# Shaping a minibinder for the RNA polymerase alpha subunit

How can a small helical protein cover nonpolar side chains that lie among charged ones? That is the problem at this site on the alpha subunit of bacterial DNA-directed RNA polymerase. Shielding hydrocarbon from water is generally favorable, but burying a charge without a partner is costly. All structures and binding outcomes here are computer predictions, with no measurement behind them.

The target sequence: MKANFKITAIAETKDFGKFEISPLETGYGLTLGNALRRVLLTSLPGAAVTSILVNGVTHQFTTLQGMKEDIVELVLNLKQVRFAYSGDKPVAASIAATGPAKVKAGDIKVPATVKVINKDLCLATLADKKSSLNVKLEINSGCGYSPAKDRSASQLGEIVLDAAFTPVIRVNYAVEASRVGRSTDLDKLVLEIYTDGSLKPAQALKDAAGILITYFTQVVHPTFAKEEKRAVTVTDDNEVLKLSVEELDLPTRIANALKKGGYAYVKDFSSASREEIAKVKNLGDKSIDIILKKLKNKGIEIK

The starting binder, 77 residues long: MDEEFIRQIEELRRETRKVARLAEELGANEEQRELLRYIQKKFKFFKRVEFEIMRMHVYEEILDNIDYLEFELKESQ

Computed backbone of the complex, before any changes:
Amino acid sequence: MKANFKITAIAETKDFGKFEISPLETGYGLTLGNALRRVLLTSLPGAAVTSILVNGVTHQFTTLQGMKEDIVELVLNLKQVRFAYSGDKPVAASIAATGPAKVKAGDIKVPATVKVINKDLCLATLADKKSSLNVKLEINSGCGYSPAKDRSASQLGEIVLDAAFTPVIRVNYAVEASRVGRSTDLDKLVLEIYTDGSLKPAQALKDAAGILITYFTQVVHPTFAKEEKRAVTVTDDNEVLKLSVEELDLPTRIANALKKGGYAYVKDFSSASREEIAKVKNLGDKSIDIILKKLKNKGIEIK
Amino acid sequence: MDEEFIRQIEELRRETRKVARLAEELGANEEQRELLRYIQKKFKFFKRVEFEIMRMHVYEEILDNIDYLEFELKESQ
Repeated sequence: MKANFKITAIAETKDFGKFEISPLETGYGLTLGNALRRVLLTSLPGAAVTSILVNGVTHQFTTLQGMKEDIVELVLNLKQVRFAYSGDKPVAASIAATGPAKVKAGDIKVPATVKVINKDLCLATLADKKSSLNVKLEINSGCGYSPAKDRSASQLGEIVLDAAFTPVIRVNYAVEASRVGRSTDLDKLVLEIYTDGSLKPAQALKDAAGILITYFTQVVHPTFAKEEKRAVTVTDDNEVLKLSVEELDLPTRIANALKKGGYAYVKDFSSASREEIAKVKNLGDKSIDIILKKLKNKGIEIK
Repeated sequence: MDEEFIRQIEELRRETRKVARLAEELGANEEQRELLRYIQKKFKFFKRVEFEIMRMHVYEEILDNIDYLEFELKESQ
């Protein structure tokens, strides 16, 4: 079965696109519609504010004198700001405003690599000349949605925000009957894509399809899971790294020599080479082979 | 506004009112009142959210906070 359908753009602006995809084999309207909708909503990269520091504020459940909105409301407004940014590194941005003023998303000072899309979005209202709002913002790139609860504050007073990275606002689709010649059971997929203007709808559709291709390519050329111990990373969070050398089932003499040589825990081997281990007194080549074998059984390989 | 979104608004309105009544009946402390105000603000925000993915997560967060507040109110007895 070959895919001989065509895609027709019924309408497209910078932030809306309507596409017809036909003819599709029966059932494939739902197959493509469901898959594209989920990937469009969840998997496209974008940029968002991930944390802020508000001068004079140490936590979110408080107020700032002279500002109509409380800090929770400010945070909720900031979640809605849309950015165009294609880099991989965190970006620093800021707000410095004095009243009387409505502070808008366009008032955010960003580097040249970042563009604020919805500049007219109101963030805060400052009542008078005595009122000020000073905020340091961190903008990150990512995919989909990243809840604040899944990230940790890195410094005192930092407010971590839920981040909606995706540029796609909404996706609707419908499957209609299509007739081609004598075939009466074919599908027509009608797809509507709404974006925030940082990504054209046709490009969003193409990018989503590309992601699906990557996943299906992995299914076609699978990597099967193996039953073997995994290589231990250099991080100290791995449970294996916390094991003592006595827990490696080494002969007592070897375990004692390792401890005297500064290797009391499995983590102590994380940066060691065979040559470095060989410098430990009272370890011969056979002992080192035993040590490396036991470490390999725990998923650690020494170079 | 789609039907699922309308149903979610009606559900959140009902559940927010229910936990607010419980908070009054059981005598909420200041921390519990702060959480209730947060729930009410998030619900007001939910009604304005256009992003489908954000709606999904905010909806679940509001219900989680409601369940937690209800649990805390009952434990304070």

The binder's second helix lays Tyr38 against the target's Phe61 and Val72, and Phe45 against the target's Leu76 and Gln80. A loop leads into the third helix, which meets the target's Ile169 and Tyr145. Each step alters the working design, meaning the best so far.

## The start of the third helix and its surroundings

What does methionine do in place of the binder's Ile53? Predicted binding is about the same, and the change is dropped. Isoleucine rests on the target's Gly144 and Tyr145, methionine on its Leu41 and Thr42, apparently an even trade.

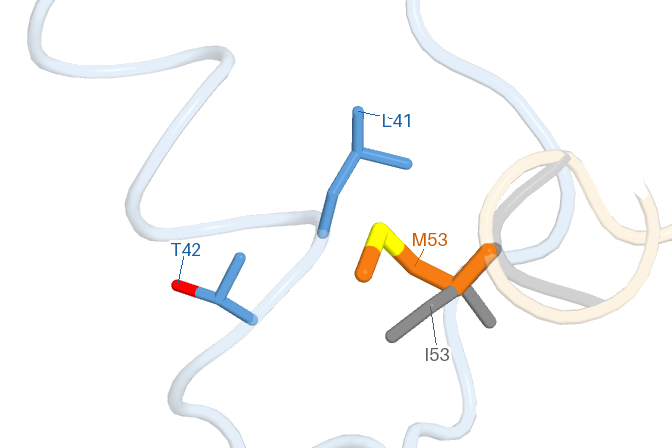
Methionine in place of binder Ile53, with the old side chain gray, the new one orange, and target Leu41 and Thr42 blue. Only one of the repeated predictions is pictured each time, with dashes for its possible hydrogen bonds; the description keeps to bonds found in a majority of the models.

What about isoleucine in place of the binder's Lys41, with phenylalanine in place of Glu52? The result is a comparable predicted binder, so neither stays. Salt bridges from these positions to the target's Asp70 and Arg37 disappear, but the binder's own Arg37 takes up Asp70, perhaps compensating. Phe52 preserves the backbone hydrogen bond to target Ile169.

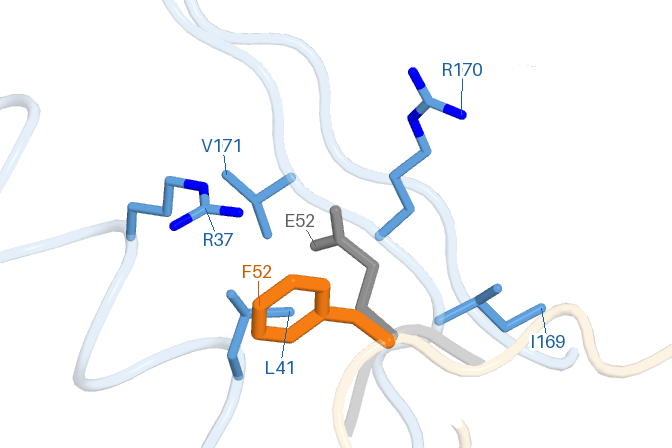
Phenylalanine in place of binder Glu52, near target Arg37, Leu41 and Ile169.

## Along the second helix and into the third

How does methionine fare in place of the binder's Glu34? It makes a better predicted binder and enters the working design. Glutamate only grazes the target's Phe61, whereas methionine settles against it, probably a better match for a nonpolar ring. Binder Lys41 also gains a salt bridge to target Glu73.

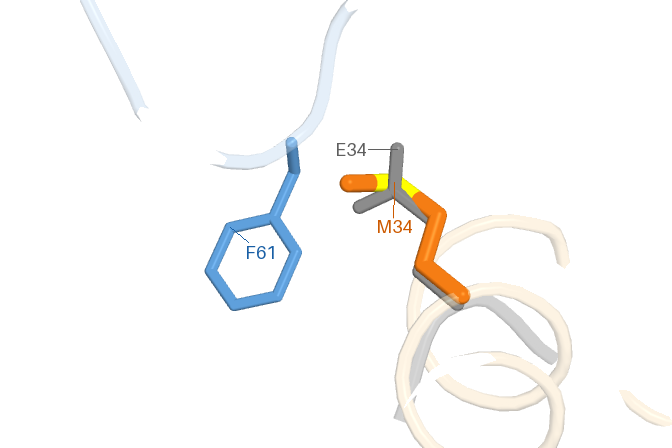
Methionine in place of binder Glu34, beside target Phe61.

What follows from threonine in place of the binder's Phe45 and valine in place of Glu50? This is a far poorer predicted binder, and both are discarded. Phenylalanine spans the target's Leu76 and Gln80, while threonine reaches only Leu76. Position 50 makes little contact either way, so the missing ring is the likelier cause, though the pair cannot establish that.

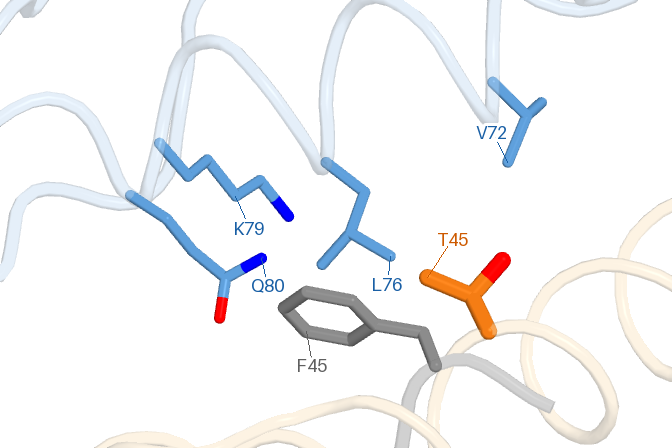
Threonine in place of binder Phe45, near target Leu76 and Gln80.

And histidine in place of the binder's Lys41? A poorer predicted binder results, so lysine stays. Histidine still touches the target's Val72 but loses the salt bridges to its Asp70 and Glu73, plausibly because it is shorter and mostly uncharged.

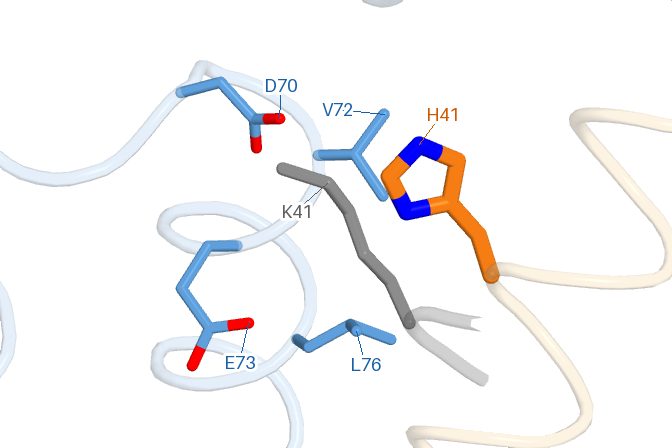
Histidine in place of binder Lys41, near target Asp70, Val72 and Glu73.

What happens with phenylalanine in place of the binder's Met34 and tryptophan in place of Glu52? Predicted binding hardly moves, and neither is kept. Phe34 loses hold of target Phe61. Trp52 gives up the salt bridge to target Arg37 but retains contact with the target's Leu41 and the backbone bond to its Ile169. The contacts do not explain why the losses cost so little.

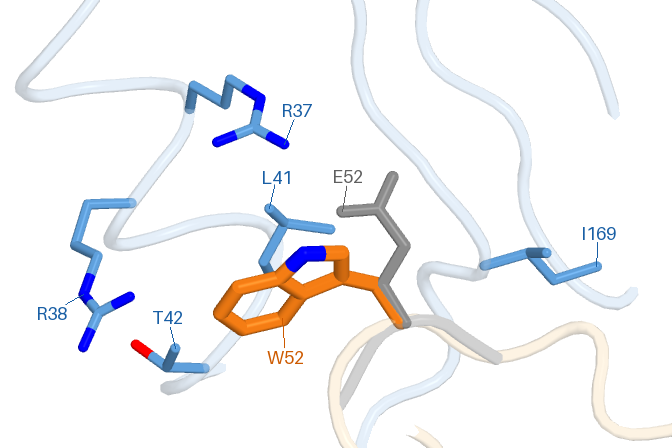
Tryptophan in place of binder Glu52, near target Arg37, Leu41 and Ile169.

How about arginine in place of the binder's Lys41, with lysine in place of Glu50? The pair gives a poorer predicted binder and is dropped. Arginine pairs with the target's Asp70 but not its Glu73, while Lys50 only brushes target Ile169. Positive charge alone may not suffice at 41, although the charge reversal at 50 could also contribute.

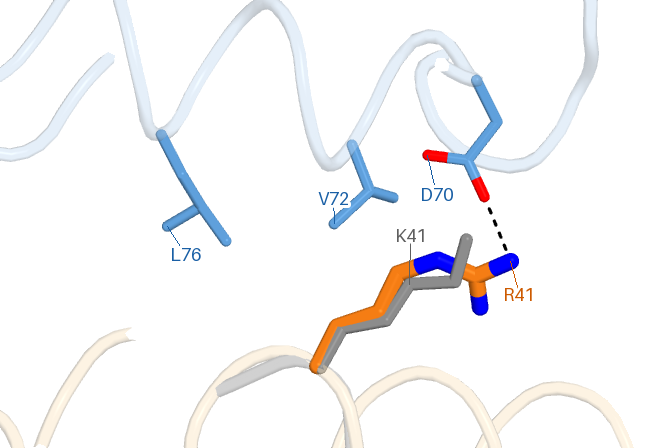
Arginine in place of binder Lys41, near target Asp70 and Val72.

What does tryptophan do in place of the binder's Lys42? The design becomes a better predicted binder, and the change carries forward. Both residues lie against target Leu76, but tryptophan removes a positive charge beside target Lys79, probably easing repulsion. Binder Glu61 also no longer sits close to the like-charged target Asp162.

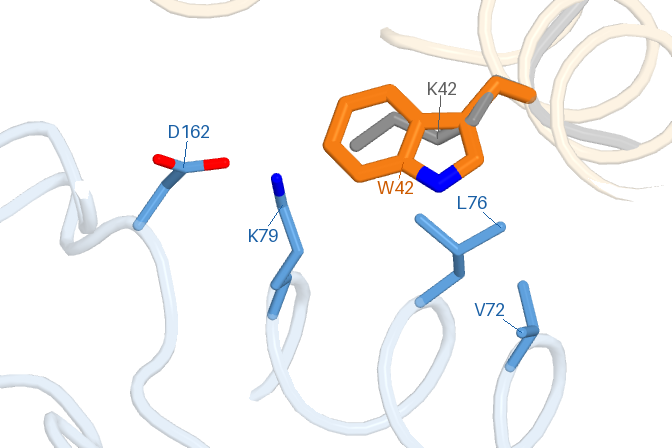
Tryptophan in place of binder Lys42, near target Leu76, Lys79 and Asp162.

## The loop, its flanks and the outlying positions

What comes of tryptophan in place of the binder's Glu15 and threonine in place of Ile53? It is neither a better nor a poorer predicted binder, so the working design stands. On the first helix, Trp15 exchanges a salt bridge to target Arg253 for packing against that residue and neighboring Thr252. Position 53 shifts from the target's Thr42 and Tyr145 to its Leu41.

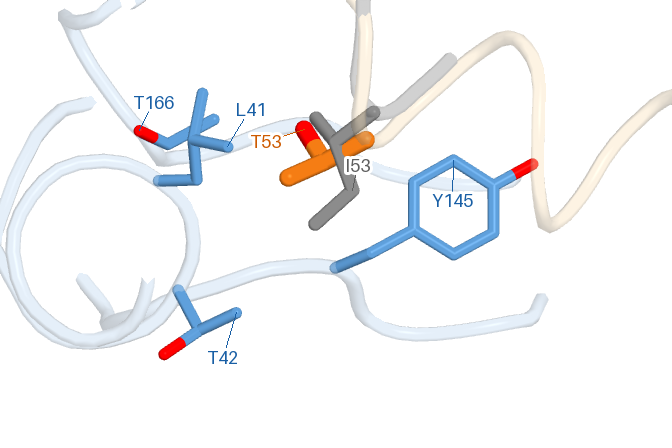
Threonine in place of binder Ile53, near target Leu41, Thr42 and Tyr145.

What if the binder has phenylalanine in place of Met1, serine in place of Phe45 and glycine in place of Glu50? It is a much poorer predicted binder, and all three are discarded. Phe1 finds target Arg170, but Ser45 loses the target's Lys79 and Gln80, and binder Met34 and Trp42 lose their packing. Shrinking position 45 is again a suspect, though glycine may also loosen the loop.

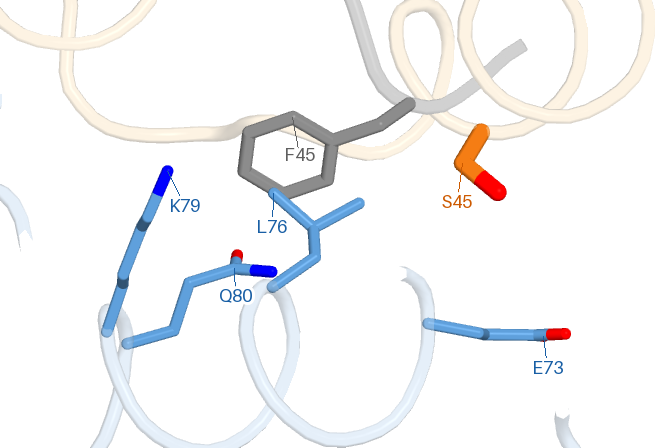
Serine in place of binder Phe45, near target Leu76, Lys79 and Gln80.

And valine in place of the binder's Phe51, with lysine in place of Glu75? Together they yield a better predicted binder, and both are kept. The direct contacts do not explain this. Valine only skims the target's Arg82, Val168 and Ile169, where phenylalanine packed, and Lys75 trades a salt bridge to target Lys294 for a position near the like-charged target Lys293. Binder Met54 does gain contact with the target's Lys79 and Ala164, so the benefit may be indirect.

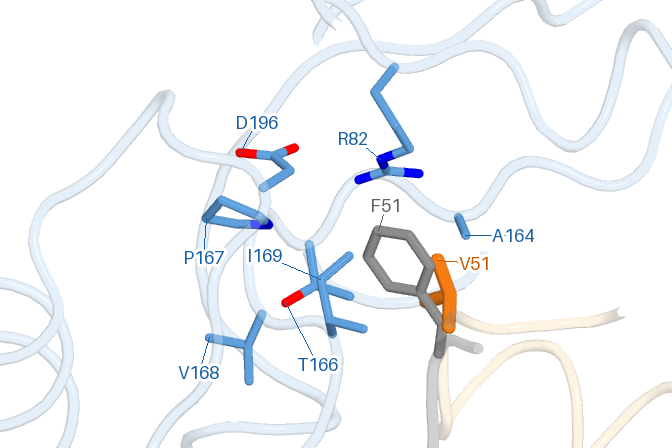
Valine in place of binder Phe51, near target Arg82, Val168 and Ile169.

What does arginine do in place of the binder's Glu25? Predicted binding stays level, and the change is dropped. Neither side chain makes lasting contact with the target from this spot on the first helix.

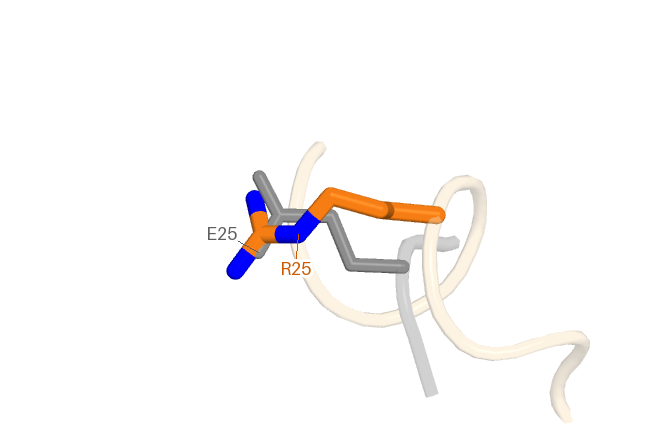
Arginine in place of binder Glu25, with no target residue close enough to draw.

What if the binder combines arginine in place of Glu25, leucine in place of Trp42 and isoleucine in place of Arg48? This is a better predicted binder and becomes the working design. Arg25 made no difference alone, which points toward the other changes without separating them. Leu42 only grazes target Leu76, and Ile48 target Gln80, so packing offers no explanation. Leucine does keep position 42 uncharged.

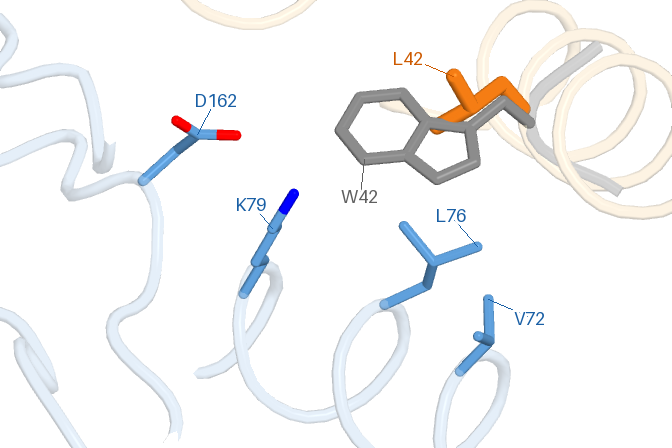
Leucine in place of binder Trp42, near target Leu76 and Lys79.

## The faces against target Leu76 and Tyr145

How does the binder fare with tyrosine in place of Lys41, leucine in place of Phe45 and proline in place of Glu52? It is a far poorer predicted binder, and none is kept. It cannot be placed reliably on the target, so its new contacts are unknown. The changes remove the partners of target Asp70 and Arg37 along with the ring on target Leu76, and proline may disturb the backbone pairing. No single change can be blamed.

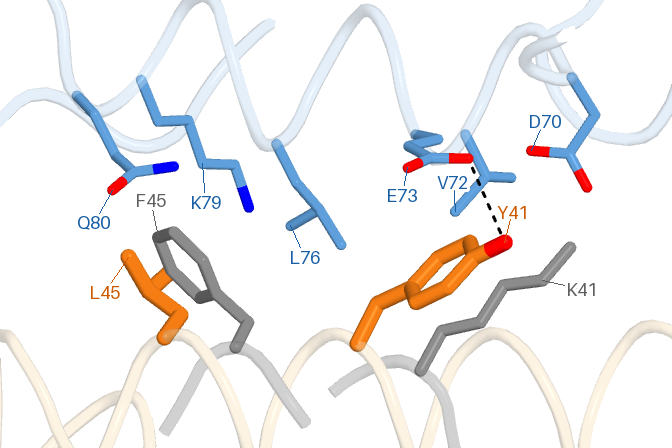
Tyrosine in place of binder Lys41 and leucine in place of Phe45, with target Asp70, Glu73, Leu76 and Gln80.

What about isoleucine in place of the binder's His57? That makes a poorer predicted binder, so histidine remains. Both touch target Tyr145, leaving the cause unclear, though a flat ring may fit tyrosine better than a branched chain does.

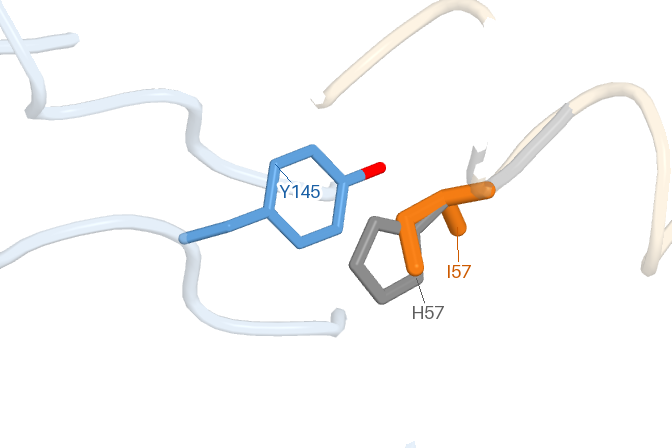
Isoleucine in place of binder His57, beside target Tyr145.

What follows from glutamate in place of the binder's Met54? The design is a similar predicted binder, and methionine stays. Glutamate keeps contact with target Tyr145 and forms a salt bridge to target Lys79, a gain perhaps offset by the cost of stripping water from the charges.

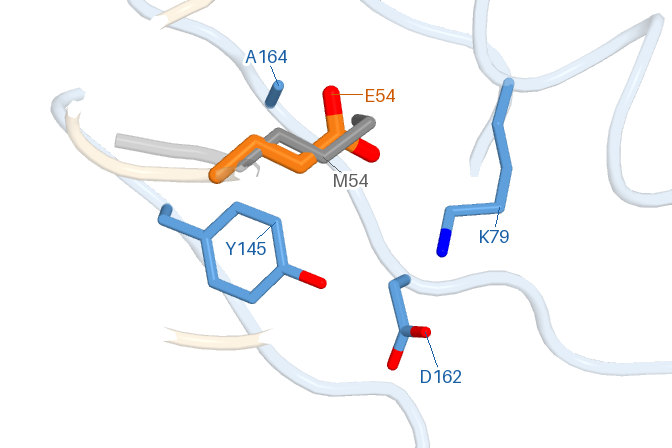
Glutamate in place of binder Met54, near target Lys79, Tyr145 and Ala164.

How does tyrosine fare in place of the binder's Phe45? It gives a poorer predicted binder and is dropped. Tyrosine still covers the target's Leu76 and Gln80, reaches its Lys79 and adds a hydrogen bond to the Leu76 backbone. These contacts do not explain the decline, though burying a hydroxyl may cost more than the bond repays.

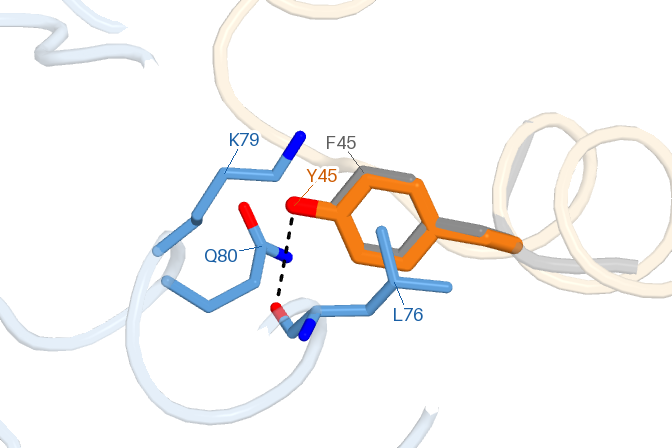
Tyrosine in place of binder Phe45, near target Leu76, Lys79 and Gln80.

## The whole interface

The best design comes from step 13 and is a far better predicted binder than the start. Its new residues are Arg25, Met34, Leu42, Ile48, Val51 and Lys75, and its interface is modelled with confidence.

Its sequence: MDEEFIRQIEELRRETRKVARLAERLGANEEQRMLLRYIQKLFKFFKIVEVEIMRMHVYEEILDNIDYLEFELKKSQ

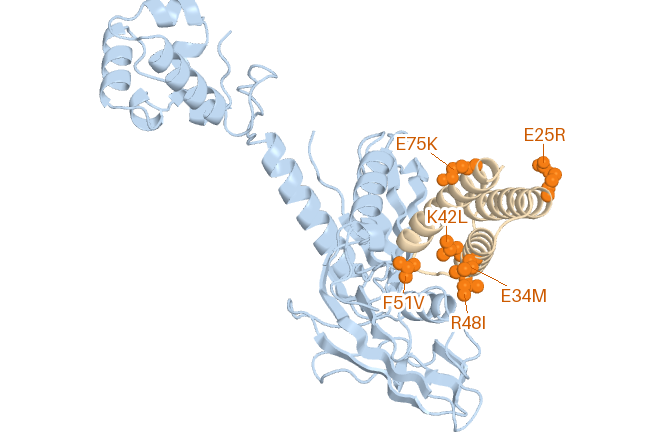
The final complex, with the target pale blue, the binder pale orange and side chains that differ from the start as orange spheres.

On the binder's second helix, the predictions favor methionine at 34 against target Phe61, lysine at 41 beside target Asp70 and Glu73, an uncharged hydrophobic residue at 42 near target Lys79, and phenylalanine at 45 across target Leu76 and Gln80. Binder Tyr38 also lies in the interface but is untested.

On the third helix, they favor histidine over isoleucine at 57, against target Tyr145. Binder positions 52 to 54 accept varied side chains, with every tolerated residue at 52 keeping the backbone bond to target Ile169. The binder's Ile48, Val51 and Lys75 are supported only in combinations.

The predictions argue against a positive charge at binder position 42, against histidine at 41, and most consistently against replacing Phe45, since every design tried without it is a poorer predicted binder.